# Exploring a minibinder's interface with an FMN reductase-like protein

The starting design is a 65-residue minibinder that sets a loop and its second helix against the target, an NADPH-dependent FMN reductase-like domain-containing protein from Lactobacillaceae. All structures and binding effects here are computed, not measured.

Target sequence: MRPKLIGIVGSNADFSFNRILLQYMKRHFAETVDIEIQEINGVPLFCENEMKTPPAIVNEMADKIEDADGVIIAAPEYDHAIPAALKSVIEWLSSARHPFNDQHVMIVGASYGIQGTVRSQMNLRQVLDPPGVNANVLPGNEFMLSNVKDKFNENGEITDEGTIKFLDSCMNNFLTYSKIGNDANAVLH

Starting design: RLLTEEEKEELFRRNYREALEYGNKDEGLQVSPDDDDDGYVSKAEFRRLFEIFLNSYEIEERLEQ

Predicted starting complex, target first:
């Protein structure tokens, strides 16, 4: 049975190459994994006064993340960091519910410039580290797709062979990483 | 649902105008009307990128059926 991954689109924008990247990954890896795309559109801004009664969309998202074998997060870089909308979602998911706790995460990113979301990815690793989130983020496999205008064909598929091979390597390492961790959690539980 | 060609063109025009007038937060996306403005995304390049968005939307709609 294929492992189930949740691919979180880390922007609430209507048009994002980070959505395109996750959609491509879903098609490209379809024989080996089942990736469900999770949008963050419609999630209200986190407010501490409301954390005891999270919106239905937050509880649904938490259920999916808890039930998944792993999570992929793809976020653009806004002002050297993840978008505010994604940070807000993570604040919801580190309050009443903690679905990232002991969950495995792979971070990917695509940017129009040369930086490939490097600062956003470092920021996100820091955001996922605190005890209220406590995610197991895949180390050492930094998929950072720069200059997106040159990387995708008309159907939203990556064409550069070296890029595809590296993405494949990252995914294979992530699937191993998450399987070992999930098997350990099942034994201890 | 699939978009008509008129809807696609209207979406392109709206998004291009907004990107040109208000800019973008996404790192490296700077739009200019000039085709030879180095370091910027031209109108033609923006249209090509936007077509990728629209094609990907249609692919996802068909897969959900």

The binder's loop lies near target Tyr78 and Tyr112, while the helix runs past target Phe15 and Phe17 toward Arg27. Each candidate is compared with the working design, the best so far.

## Ile52→Leu

Binder Ile52, in the second helix, touches target Phe17, Phe152, Asn153 and Glu154. Does leucine bind better or worse?

Result: Far worse, by prediction. The candidate cannot be placed reliably, so its contacts are unknown. Isoleucine's branching may matter to the fit.

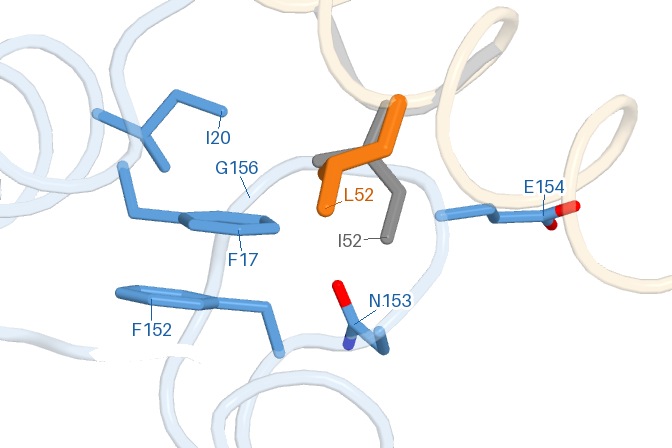
Ile52→Leu near target Phe17 and Phe152, with the old side chain gray, the new one orange and target residues blue. These views use one predicted model apiece and draw its polar contacts as dashes; the text goes by what most predictions agree on, which may be fewer bonds.

## Phe50→Tyr

Binder Phe50 rests against target Phe15. Tyrosine here: keep or toss?

Result: Toss; predicted binding worsens. No dependable pose emerges, but a hydroxyl may be unwelcome at this nonpolar contact.

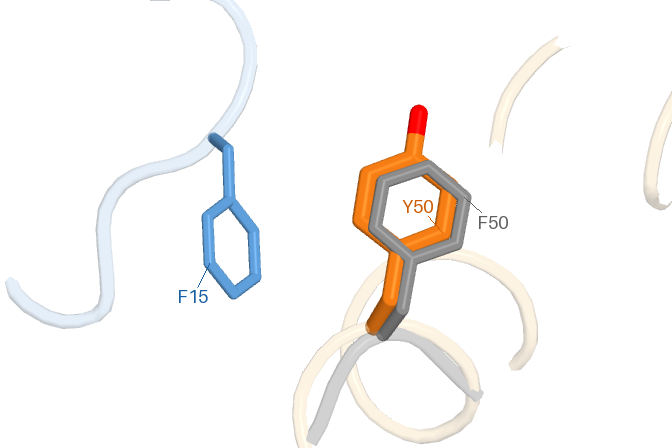
Phe50→Tyr beside target Phe15.

## Gly28→Thr

Binder Gly28, in the loop, grazes target Tyr112 and Gly113. What happens to binding with threonine?

Result: It likely falls sharply. The placement is uncertain; the loop may need glycine's small size or backbone freedom.

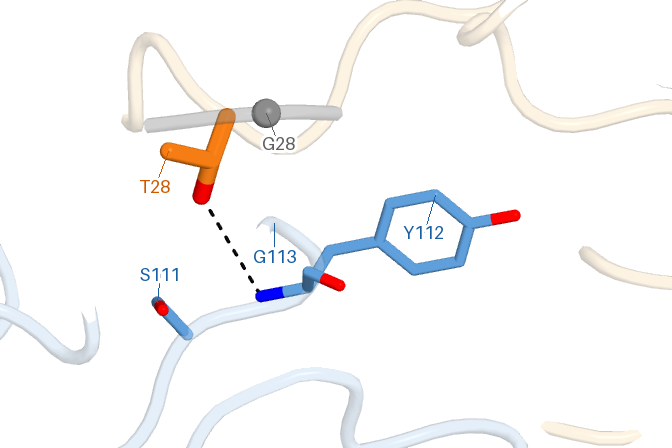
Gly28→Thr near target Tyr112 and Gly113.

## Ser56→Pro

Binder Ser56 lightly brushes target Ile20, Gln23, Asn155 and Gly156. Suppose proline is introduced: what follows?

Result: Predicted binding weakens greatly, with no trustworthy pose. Proline lacks a backbone NH and probably disrupts the helix.

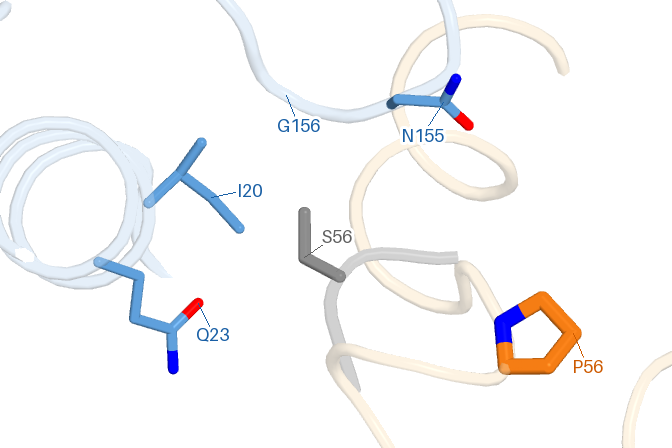
Ser56→Pro, laid onto the earlier design's pose, near target Ile20 and Gln23.

## Lys25→Ile

Binder Lys25, in the loop, touches target Tyr78 and forms a salt bridge with Asp79. True or false: isoleucine weakens binding?

Result: True, and by a wide predicted margin. The pose is unresolved, but isoleucine cannot form that salt bridge, a plausible cost.

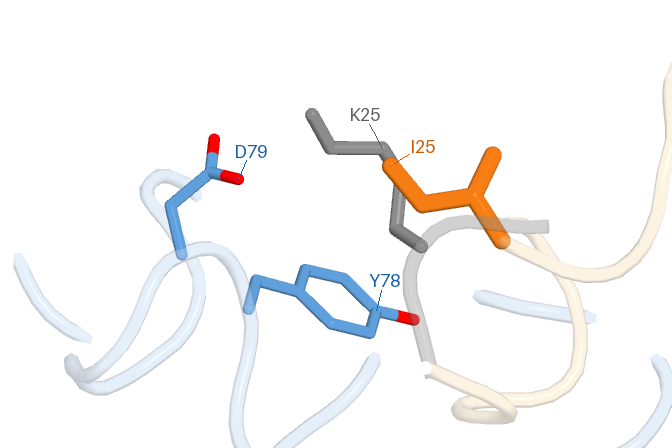
Lys25→Ile beside target Tyr78 and Asp79.

## Ile59→Thr

Binder Ile59, late in the helix, contacts target Asn155. How does threonine compare?

Result: It falls short in predicted affinity. Its placement is unreliable; the smaller, more polar side chain may cover the target less well.

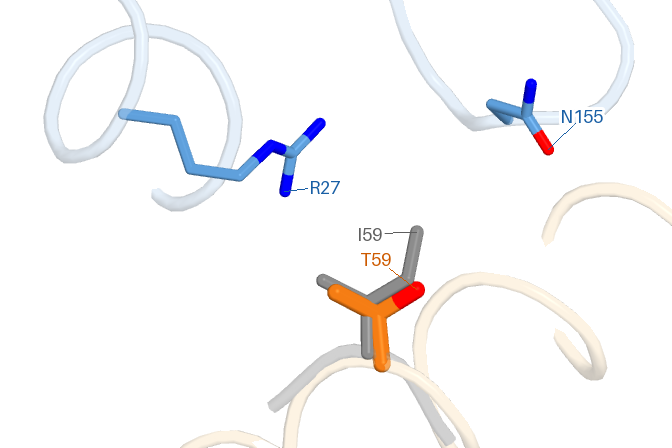
Ile59→Thr near target Arg27 and Asn155.

## Phe53→Ile

Binder Phe53 nestles against target Phe15, Ser16, Phe17 and Ile20. Is isoleucine better or worse?

Result: Much worse in the prediction, which finds no convincing pose. This patch may need a broad, flat ring.

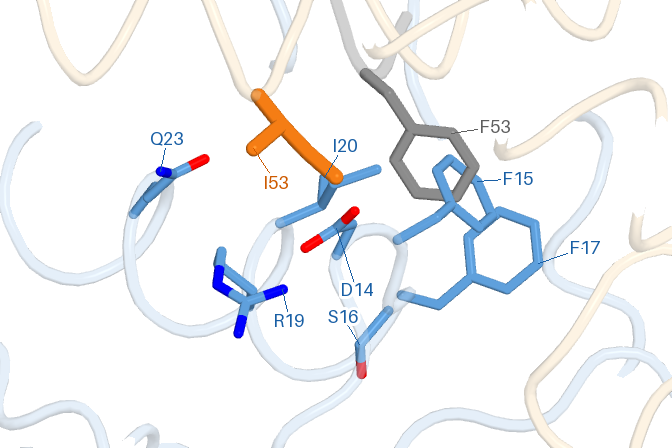
Phe53→Ile among target Phe15, Ser16, Phe17 and Ile20.

## Phe53→Leu

Leucine now replaces the same binder ring, beside target Phe15 and Phe17. Keep or toss?

Result: Toss; computed binding declines, less severely than with isoleucine. The pose is again uncertain. Leucine suits helices better, but hydrophobicity alone seems insufficient.

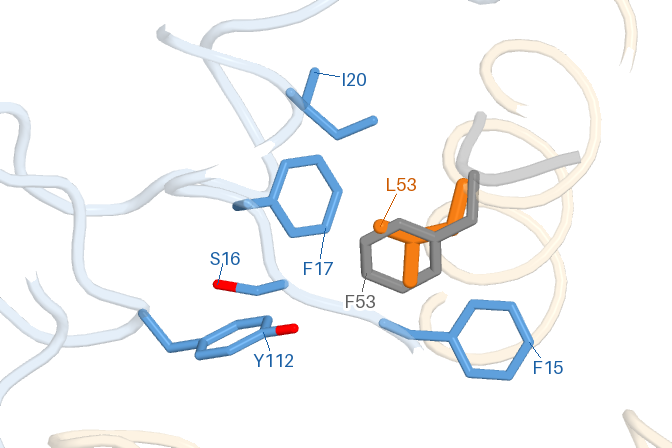
Phe53→Leu near target Phe15, Phe17 and Ile20.

## Phe50→Met

What happens when methionine replaces binder Phe50, the ring against target Phe15?

Result: Binding likely drops steeply, and the candidate has no secure placement. Ring-to-ring contact may matter, since tyrosine costs less.

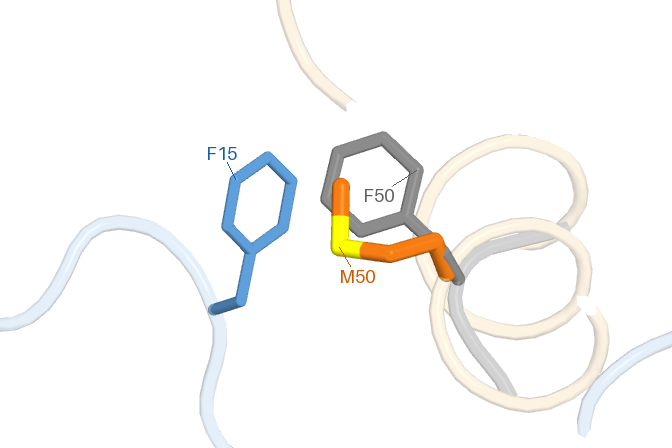
Phe50→Met beside target Phe15.

## Ser56→Asp

Suppose aspartate replaces binder Ser56, at the fringe of target Ile20 and Gln23. How does binding respond?

Result: It probably weakens greatly. The pose is doubtful, but aspartate, like proline, fits helices poorly, and its charge could be partly buried.

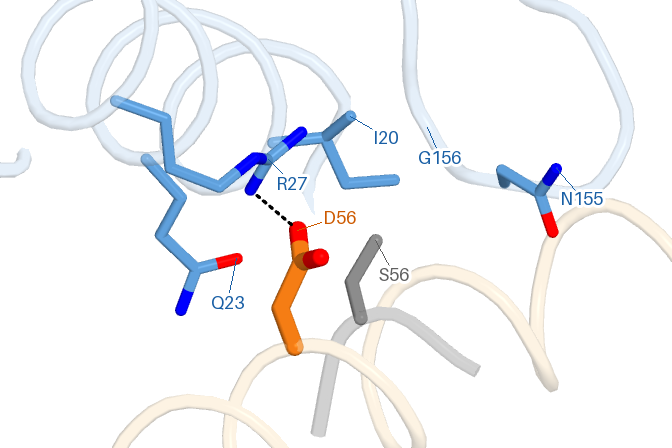
Ser56→Asp near target Ile20, Gln23 and Arg27.

## Leu29→Phe

Binder Leu29, in the loop, leans on target Tyr112. True or false: phenylalanine makes a weaker binder?

Result: False; predicted binding strengthens, and this becomes the working design. Phe29 still meets target Tyr112, perhaps fitting its ring better.

The loop's contacts also shift. Binder Asp26 leaves target Tyr112, touches Ala13 and hydrogen-bonds to Ser11 and Ser16, while binder Glu27 loses hydrogen bonds to target Glu77 and Ser111. Some benefit may come from this rearrangement.

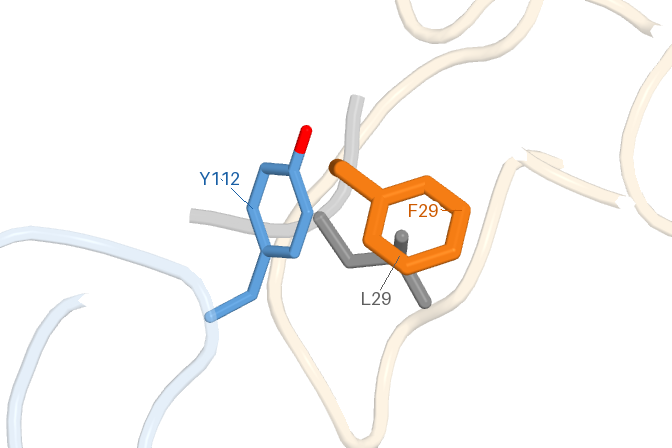
Leu29→Phe beside target Tyr112.

## Ile52→Met

Binder Ile52 now contacts target Phe17, Asn153 and Glu154. How does methionine compare?

Result: It falls far short in predicted affinity. Met52 adds target Ile20, Phe152 and Gly156 and loses Asn153. Wider reach apparently cannot substitute for isoleucine's compact shape.

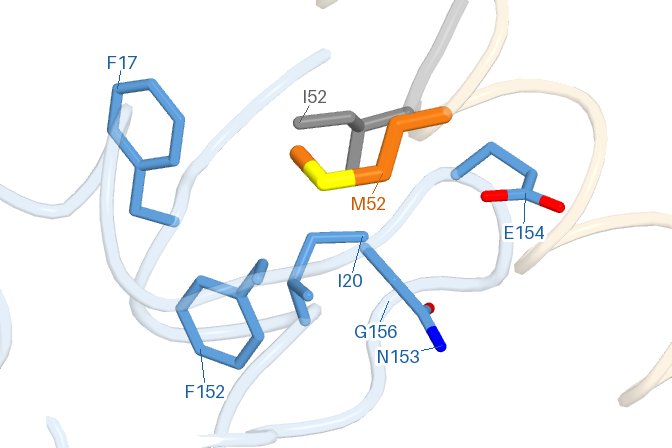
Ile52→Met among target Phe17, Ile20, Phe152 and Glu154.

## Glu60→Met

Binder Glu60 touches target Gln23 and forms a salt bridge with Arg27. Is methionine better or worse?

Result: Better, by prediction, and it joins the working design. Met60 lies along target Gln23, Lys26 and Arg27, while binder Ser56 gains hydrogen bonds to target Gln23 and Arg27. Contact with the carbon stretches of these polar side chains may outweigh an exposed salt bridge.

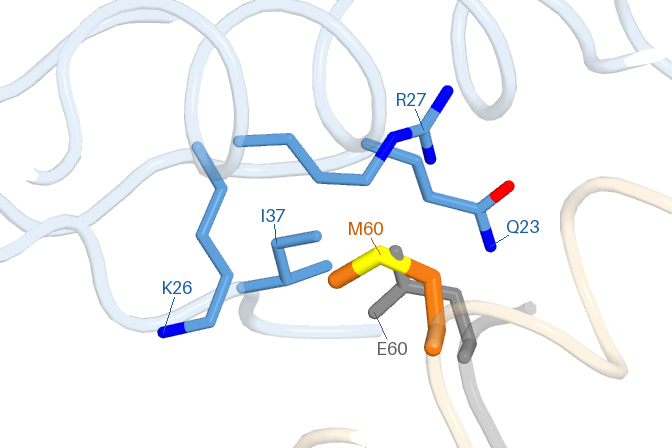
Glu60→Met near target Gln23, Lys26 and Arg27.

## Phe50→Tyr alongside Phe29 and Met60

Binder Phe50 still touches target Phe15. Tyrosine in this setting: keep or toss?

Result: Toss; modelled binding worsens. Tyr50 keeps that contact and binder Phe29 also reaches target Phe15, but binder Ile52 loses target Ile20. The hydroxyl may unsettle nearby packing.

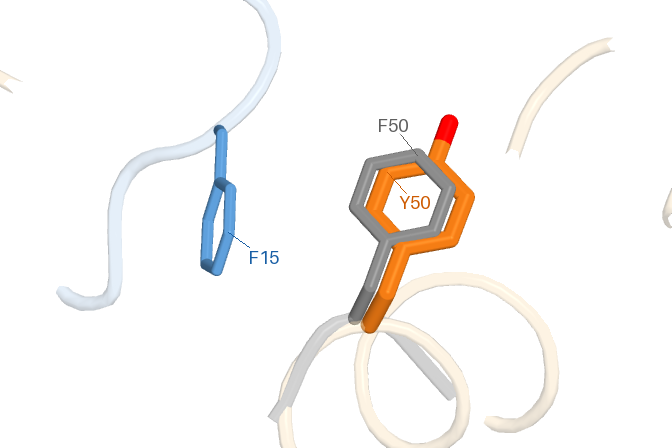
Phe50→Tyr next to target Phe15.

## Glu27→Asn

Binder Glu27 touches target Phe17 and hydrogen-bonds to the backbone of Phe17 and Tyr112. What happens with asparagine?

Result: Binding likely rises sharply, and the working design adopts it. Asn27 stays against target Phe17, hydrogen-bonds to the backbone of Phe15 and Phe17, and pairs backbone to backbone with Tyr112. Binder Ser56 loses its bond to target Arg27. A short, neutral amide can both donate and accept hydrogen bonds, which probably suits this stretch of backbone.

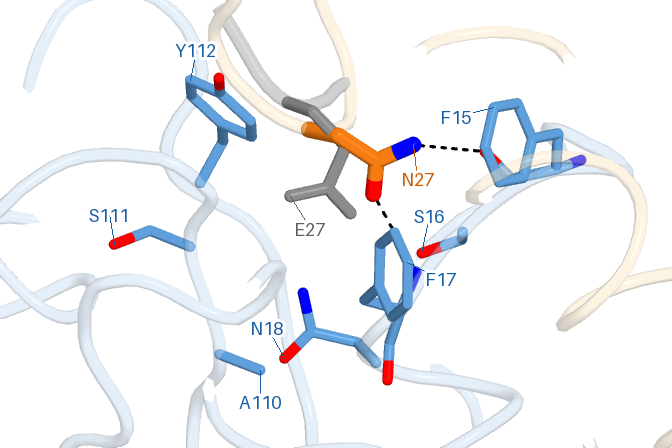
Glu27→Asn among target Phe15, Phe17 and Tyr112.

## Ile52→Leu alongside Asn27, Phe29 and Met60

Binder Ile52 now meets target Ile20, Phe152, Asn153 and Glu154. Suppose leucine is introduced here: what follows?

Result: Binding probably weakens. Leu52 trades target Asn153 and Glu154 for Gly156. Binder Asn27, Phe29 and Ser56 gain contacts with target Ser16, Phe17 and Ile20, respectively, yet isoleucine's shape still seems preferable. Both leucine and methionine lose Asn153.

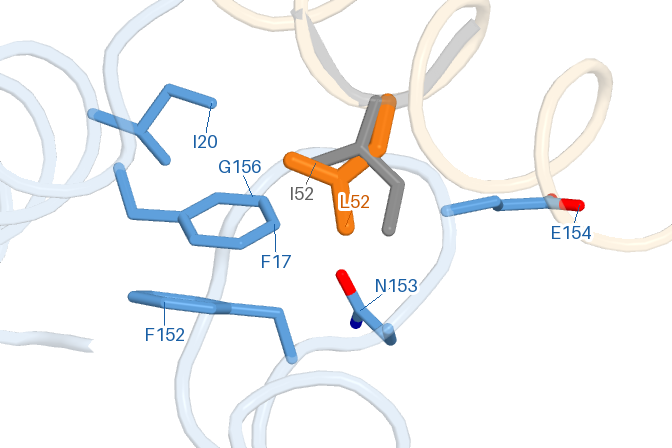
Ile52→Leu near target Ile20, Phe152 and Gly156.

## Leu49→Met

Binder Leu49 sits against target Phe17, Tyr112 and Lys149. True or false: methionine weakens binding?

Result: False; predicted binding barely shifts, and leucine stays. Met49 touches the same residues, suggesting that either nonpolar chain fits.

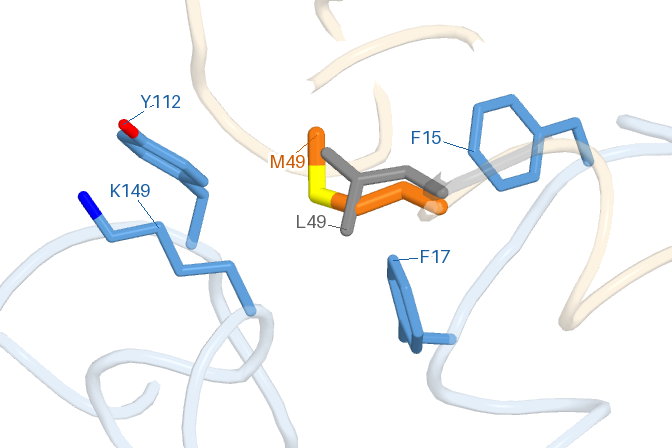
Leu49→Met among target Phe17, Tyr112 and Lys149.

## Phe29→Tyr

Binder Phe29 rests on target Tyr112. How does tyrosine compare?

Result: It falls far short in predicted affinity. Tyr29 keeps the same partner, so contacts do not explain the loss. Burying a hydroxyl may be costly.

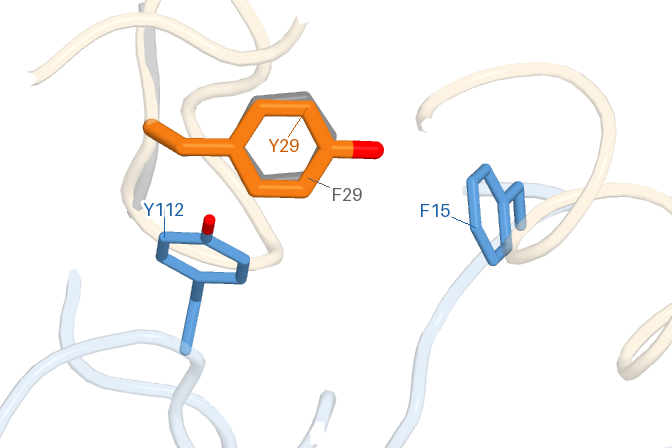
Phe29→Tyr near target Phe15 and Tyr112.

## The final design

The overall best carries Glu27→Asn + Leu29→Phe + Glu60→Met. It is predicted to bind far better than the start, with a confidently modelled interface.

Final sequence: RLLTEEEKEELFRRNYREALEYGNKDNGFQVSPDDDDDGYVSKAEFRRLFEIFLNSYEIMERLEQ

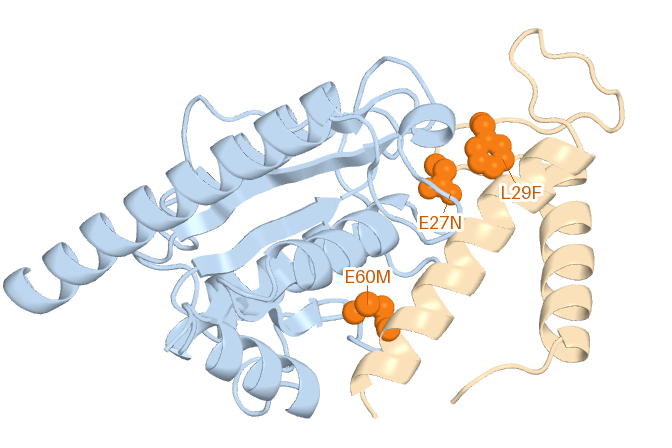
The final complex, target pale blue and binder pale orange, with side chains that differ from the start as orange spheres.

## What this target wants

In the binder's loop, the predictions favor Lys25 beside target Asp79, Asn27 bonding to the target backbone, glycine at 28 and phenylalanine at 29 against target Tyr112. Binder Asp26 adds hydrogen bonds, though it is never varied.

In the binder's helix, they favor phenylalanines at 50 and 53 around target Phe15, isoleucines at 52 and 59, a small serine at 56, and methionine at 60 along target Gln23, Lys26 and Arg27. Position 49 accepts leucine or methionine.

They argue against adding hydroxyls at binder positions 29, 50 or 59, removing the rings at 50 or 53, reshaping Ile52, enlarging Gly28, replacing Lys25 with isoleucine, or putting proline or aspartate at 56.